Engineer: The target is a ribbon-helix-helix domain-containing protein from Hyphomicrobiales: MTIRKRSVSIAGHRTSFSLEDPFLEELKNLADRRGVSFAALVRTIDAKRPPDTNLSSALRLTVLDDLKARCNAATENATSVPGDAPSQPSGSRSGTSPSS

The starting nanobody, numbered sequentially along its chain, is: QVQLQESGGGLVQAGGSLRLSCVASGRTISDDAMVWFRQAPGKERKFVAAILLEYAELAESVKGRFTISRDNAKNTVHLQMNSLKPEDTAVYYCHSLETGGGGHYWGKGTQVTVSS

Structure prediction before any mutation:
């Protein structure tokens, strides 16, 4: 798995951490949803983390907590299964699909 | 074309163990967030556990009893359920989220029944 070193500016100093790409992408999406910059989100998480938890670990936990929240919100909608979608190119005009 | 198939459910006595598996086809799930949900009859679907890469989170009601893991060589996620209680009786569903805002996929579910 690819781990990428990143740096952000916190209180005028550059802070480095390493995250796997799937976690980094989810953390960026979280920043967007909260309406804050990526650096601001990292600063907030860094400031609140326990002293014995390194920053990368705190960032991962934040992503997992967000996942739990998002998955609960997403359970309302139908399962996406490619190939279950009706495909009727023969000009049926009933306005319904043969699938449920 | 992406399908998730759960297996390993069944009938077990309280205090027993089961191991659920969710096998994916149509895409590699190694970078997906993989989640187990459960739904008891007449109740809403509830979060059980999630894993992204090797990092996991569990619902408080199952911590210490359940473990989630993945086997990327087999494109599979597992839920090890120990010290089962009648309250764990439910249909268990596997759910996949592509990271970065991609698709969501659900399995058909596997029944777990815990008798007292």
């Amino acid at each position: 798995m690819t781990i990428r070193k990143r740096s952000v500016s916190i209180a005028g100093h550059r802070t480095s951490f390493s995250l796997e790409d799937p976690f980094l992408e989810e953390l960026k999406n979280l920043a967007d949803r909260r309406g804050v910059s990526f650096a601001a989100l990292v600063r907030t998480i860094d400031a609140k983390r326990p002293p014995d938890t390194n920053l990368s670990s705190a960032l991962r936990l934040t992503v997992l907590d967000d996942l739990k929240a998002r998955c609960n919100a997403a359970t309302e909608n139908a399962t996406s299964v490619p190939g279950d979608a009706p495909s009727q190119p023969s000009g049926s005009r009933s306005g319904t699909s043969p699938s449920s | 074309q992406v399908q998730l198939q759960e297996s390993g459910g069944g009938l077990v006595q309280a205090g027993g163990s089961l191991r659920l598996s969710c096998v994916a086809s149509g895409r590699t799930i190694s970078d997906d967030a993989m989640v187990w949900f459960r739904q008891a009859p007449g109740k809403e679907r509830k979060f059980v556990a999630a894993i992204l890469l090797e990092y996991a989170e569990l619902a408080e009601s199952v911590k210490g009893r359940f473990t989630i893991s993945r086997d990327n060589a087999k494109n599979t996620v597992h839920l090890q359920m120990n010290s089962l209680k009648p309250e764990d009786t439910a249909v268990y569903y596997c759910h996949s989220l592509e990271t970065g805002g991609g698709g969501h996929y659900w399995g058909k579910g596997t029944q777990v029944t815990v008798s007292s």

Analyst: All structures and binding effects here are a model's predictions, presumably reasonable but not measured.

Engineer: Verdict on p.Leu52Phe in the binder?

Analyst: Predicted to be beneficial, so it becomes the reference, our best design so far. In CDR2, Leu52 touches the target's Pro22 and Phe23. Phenylalanine keeps both and also reaches Leu64 and Leu67, as the pose shifts and adds contacts elsewhere. The larger ring probably fills this hydrophobic patch between helices better.

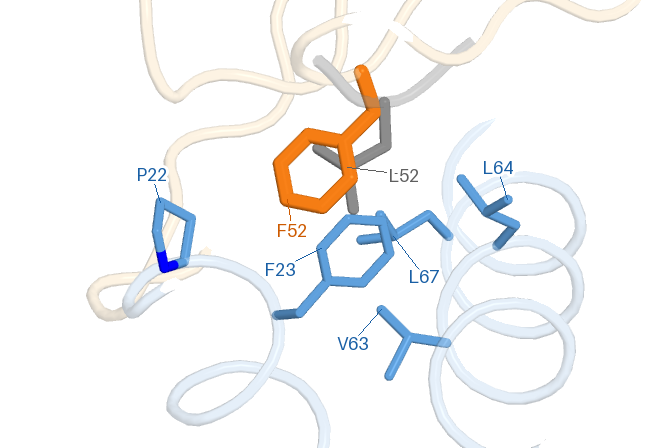
The p.Leu52Phe site with target Pro22, Phe23, Val63, Leu64 and Leu67, with the old side chain gray, the new orange and the target blue. Dashes in these pictures mark polar contacts in a single prediction; the text goes by what most predictions agree on, which may be fewer bonds.

Engineer: Does p.Phe52Ala + p.Gly103Val disrupt association?

Analyst: Yes, severely, in the prediction, with no reliable pose left. Alanine is probably too small to span the patch, though the replacement at CDR3 position 103, which had no stable contact, may contribute.

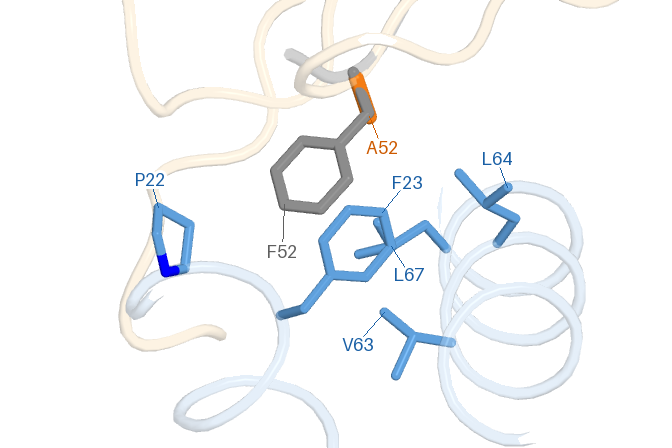
The p.Phe52Ala replacement, overlaid on the earlier pose, with target Pro22, Phe23, Leu64 and Leu67.

Engineer: Were the binder to carry p.Ala56Gly, how would it fare?

Analyst: Likely on par with the reference, which stays. Neither residue at this CDR2 position holds onto the target, so the methyl group seems dispensable.

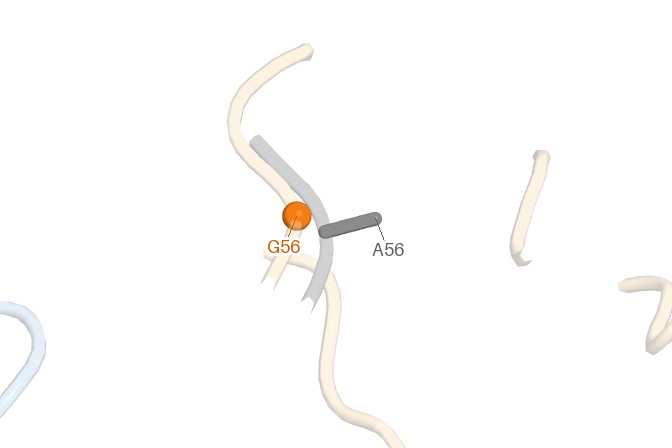
The p.Ala56Gly site, with no target residue near enough to draw.

Engineer: Does p.Phe52Leu + p.Gly103Asp lose or gain affinity?

Analyst: It loses predicted affinity. Leucine gives up the target's Leu64 and Leu67, and contacts with Arg70, Ala74 and Thr75 also go. That fits the first step in reverse, although the binder's Asp103, which finds no partner, could share responsibility.

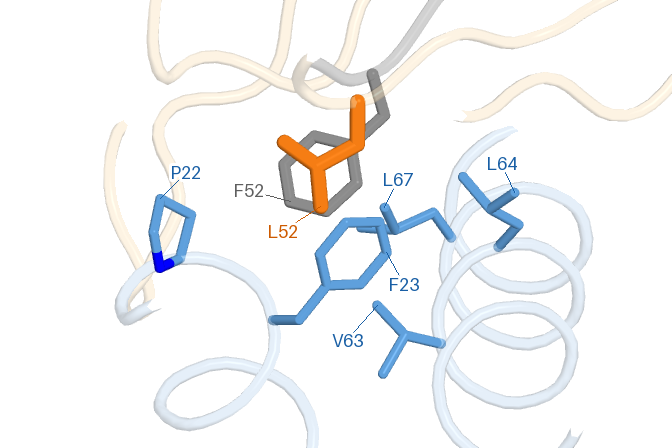
The p.Phe52Leu site with target Pro22, Phe23, Leu64 and Leu67.

Engineer: Does p.Phe52His render the binder less effective?

Analyst: Yes, far less in the model, which cannot place it confidently. Histidine keeps a ring but is smaller and more polar, so burying it among the target's hydrophobic side chains is probably costly.

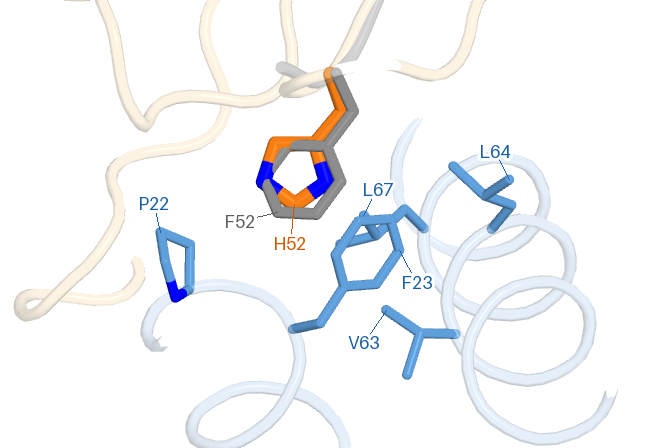
The p.Phe52His replacement, overlaid on the earlier pose, with target Pro22, Phe23, Leu64 and Leu67.

Engineer: Verdict on p.Glu98Asp?

Analyst: Predicted to be neutral, and not kept. Neither acid in CDR3 engages the target steadily. The pose shifts, trading some contacts and losing the binder's Gly100 backbone hydrogen bond to target Glu26, without evident cost.

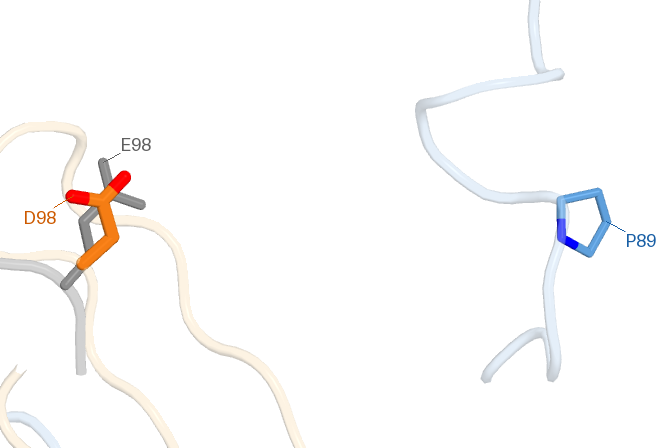
The p.Glu98Asp site with target Pro89.

Engineer: Does p.Glu98Pro + p.Gly102Ser disrupt association?

Analyst: Yes, the model predicts major disruption and gives no dependable pose. The binder's Glu98 had no lasting contact and Gly102 only grazed target Arg70, so contacts explain little. Adding proline or removing glycine may restrict the shape of CDR3.

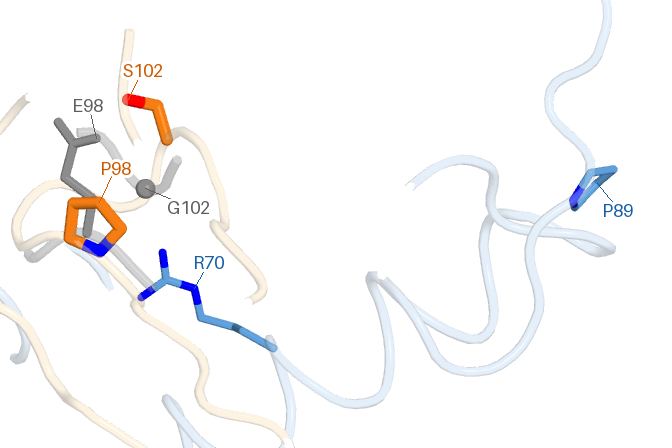
The p.Glu98Pro + p.Gly102Ser sites with target Arg70 and Pro89.

Engineer: How would a binder carrying p.Phe52Leu + p.Glu98Asp fare?

Analyst: Likely far worse than the reference, with its placement uncertain. Asp98 alone is tolerated, which points to the lost ring, though the two replacements may compound each other.

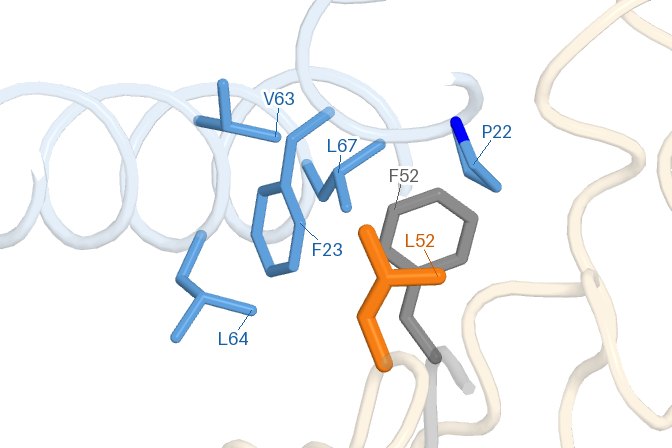
The p.Phe52Leu site with target Pro22, Phe23, Val63, Leu64 and Leu67.

Engineer: Does p.Leu53Phe + p.His95Ile lose or gain affinity?

Analyst: It loses a great deal of predicted affinity, and no convincing pose remains. In the reference, CDR2's Leu53 nestles against target Met1, Glu20, Pro22 and Phe23, while CDR3's His95 meets Cys71. A bulkier ring or a branched side chain could spoil either fit; the effects cannot be separated.

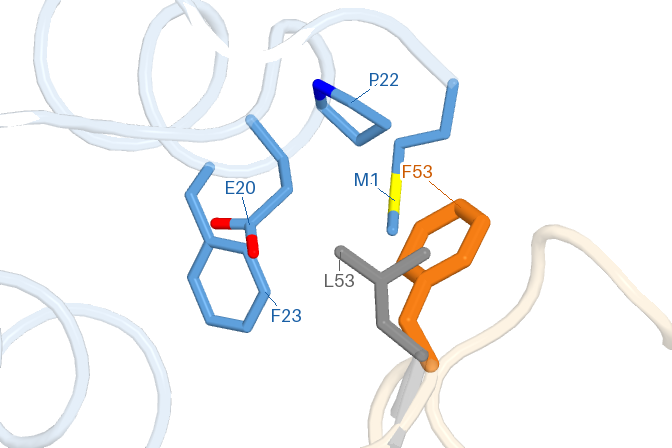
The p.Leu53Phe site with target Met1, Glu20, Pro22 and Phe23.

Engineer: Does p.Phe52Met + p.Tyr105Ala make the binder less effective?

Analyst: Yes, much less by prediction, with no trustworthy pose. Methionine is hydrophobic but lacks phenylalanine's flat, rigid face. The binder's Tyr105 has no regular target contact, yet might support CDR3, so either loss could matter.

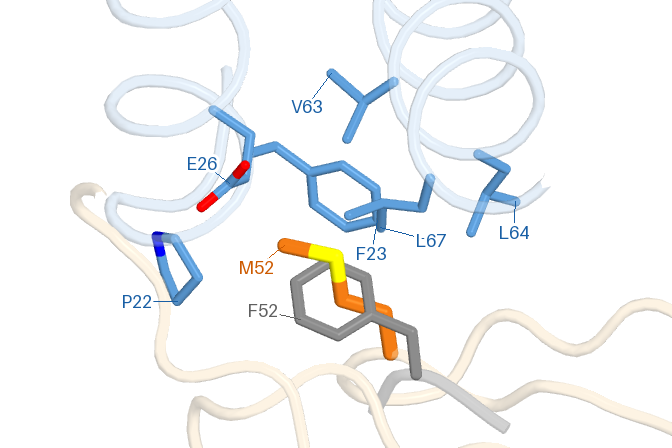
The p.Phe52Met site with target Pro22, Phe23, Glu26, Val63, Leu64 and Leu67.

Engineer: Verdict on p.Glu98Pro + p.Gly101Arg?

Analyst: Predicted to be highly detrimental, without a settled pose. Neither original CDR3 residue grips the target. Both variants with Pro98 fare badly, suggesting backbone strain, but proline never appears alone.

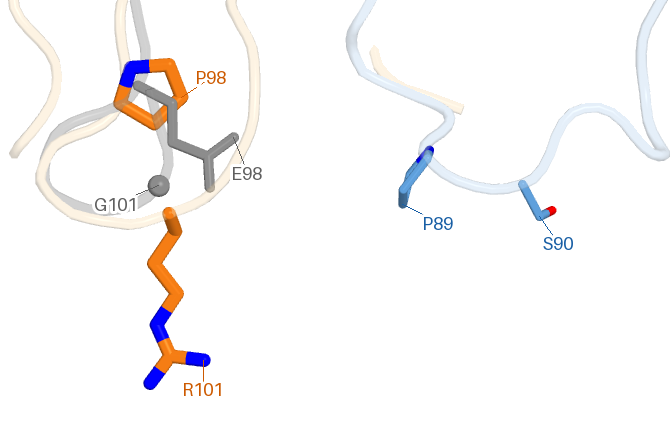
The p.Glu98Pro + p.Gly101Arg sites with target Pro89 and Ser90.

Engineer: Does p.Val35Leu + p.Phe52Val disrupt association?

Analyst: Yes, association is predicted to suffer greatly. CDR1 position 35 still touches target Cys71, but Val52 keeps only Phe23 and Leu64, losing Pro22 and Leu67. Contacts with Arg70 and Ala74 vanish, and the binder's Glu44 approaches the like-charged target Glu76. An underfilled patch is plausible, though Leu35 may contribute.

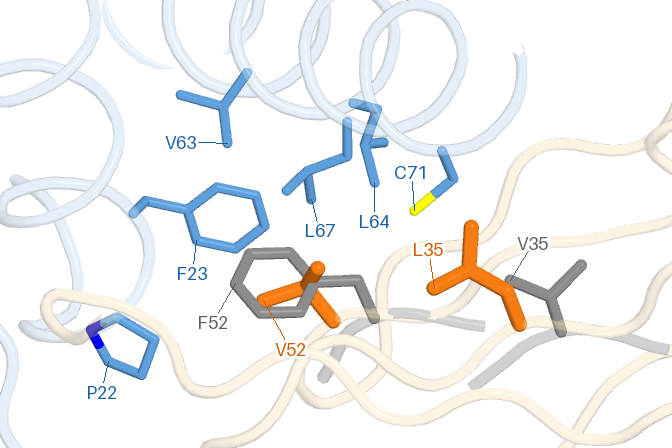
The p.Val35Leu + p.Phe52Val sites with target Pro22, Phe23, Leu64, Leu67 and Cys71.

Engineer: Were the binder to carry p.Thr99Ser + p.His104Asn, how would it fare?

Analyst: Likely much worse than the reference, and the pose becomes unreliable. In CDR3, Thr99 rests on target Glu26 and His104 on Ala74. Both replacements are smaller, so either may remove useful packing.

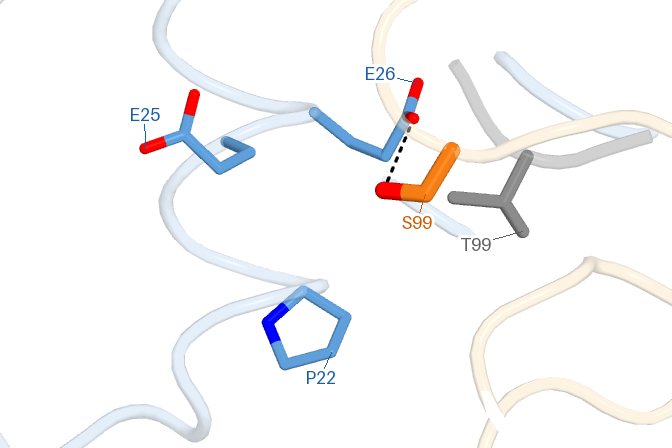
The p.Thr99Ser site with target Pro22, Glu25 and Glu26.

Engineer: Does p.Thr28Ser + p.Gly103Arg lose or gain affinity?

Analyst: It gains predicted affinity and becomes the reference. Neither position, in CDR1 and CDR3 respectively, contacts the target steadily before or after. The pose shifts and the binder's Trp106 loses target Ala78, so contacts don't explain the gain, and neither replacement can take sole credit.

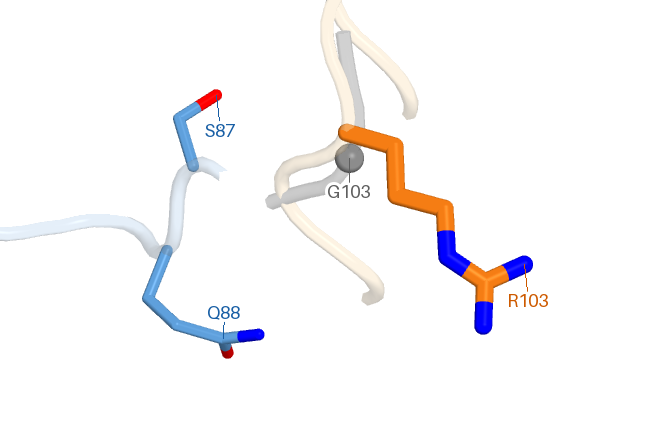
The p.Gly103Arg site with target Ser87 and Gln88.

Engineer: Does p.Tyr55Gln render the binder less effective?

Analyst: Yes, it is predicted to be less effective. CDR2's Tyr55 hydrogen-bonds to target Glu20 and Arg60 while lying against Phe23, Arg60 and Leu64. Glutamine retains only Phe23 and Leu64. Although polar, it apparently lacks the reach to make those bonds.

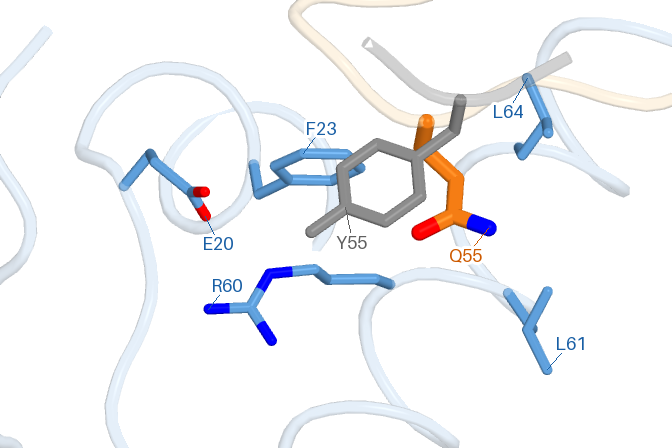
The p.Tyr55Gln site with target Glu20, Phe23, Arg60, Leu61 and Leu64.

Engineer: Verdict on p.Glu57Leu + p.Gly101Thr?

Analyst: Predicted to be beneficial, and both enter the reference. CDR2's Glu57 forms a salt bridge with target Lys68. Leucine gives that up but packs against both Lys68 and Leu64 as the pose shifts. Nonpolar packing may be worth more here than the charge pair, although the binder's Thr101, without stable contacts, could also help.

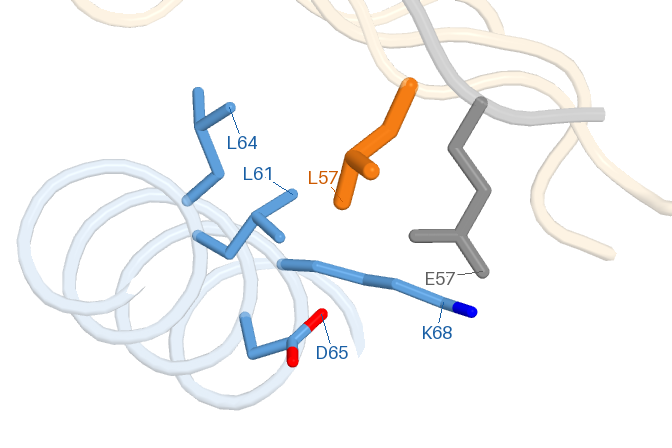
The p.Glu57Leu site with target Leu61, Leu64, Asp65 and Lys68.

Engineer: Does p.Leu57Ala disrupt association?

Analyst: Yes, strongly, according to the model, so leucine stays. Alanine reaches neither Leu64 nor Lys68 on the target, and contacts gained elsewhere do not compensate. This suggests the position needs a side chain long enough to pack there.

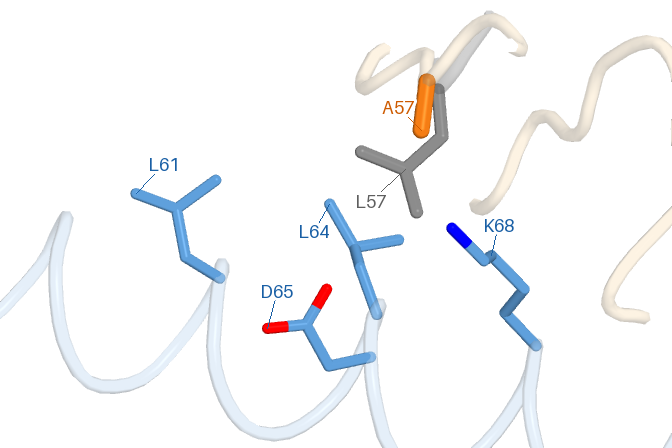
The p.Leu57Ala site with target Leu61, Leu64, Asp65 and Lys68.

Engineer: Which design is best overall?

Analyst: The one carrying p.Thr28Ser + p.Leu52Phe + p.Glu57Leu + p.Gly101Thr + p.Gly103Arg, predicted to bind far better than the start, with a confidently modelled interface: QVQLQESGGGLVQAGGSLRLSCVASGRSISDDAMVWFRQAPGKERKFVAAIFLEYALLAESVKGRFTISRDNAKNTVHLQMNSLKPEDTAVYYCHSLETGTGRHYWGKGTQVTVSS

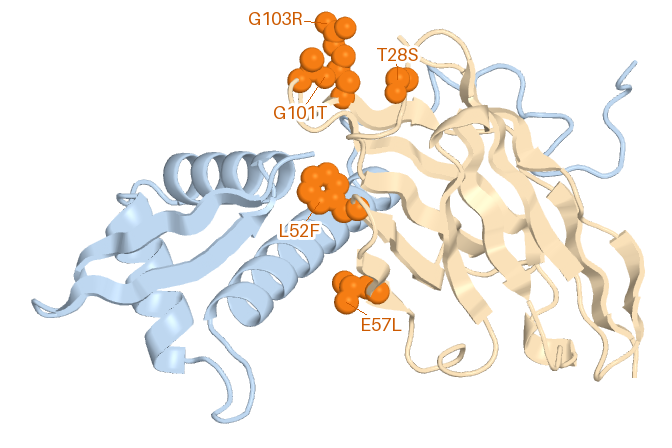
The final complex, with the target pale blue, the binder pale orange and the changed side chains as orange spheres.

Engineer: What does this target want from a binder?

Analyst: The predictions favor hydrophobic coverage of its helices, led by CDR2. Position 52 prefers phenylalanine, finally set against target Pro22, Phe23, Glu26, Val63 and Leu67. Position 55 favors tyrosine, combining packing with hydrogen bonds to Glu20 and Arg60, and position 57 suits leucine against Leu64 and Lys68.

The binder's Leu53 covers target Pro22 and Phe23, and Thr99 meets Glu26, while Val35, Phe37, Phe47, His95, Leu97, His104 and Trp106 line the helix from Lys68 to Thr75; none of these is varied alone. The predictions argue against smaller or polar residues at binder position 52, glutamine at 55, alanine at 57 and, less certainly, proline at 98.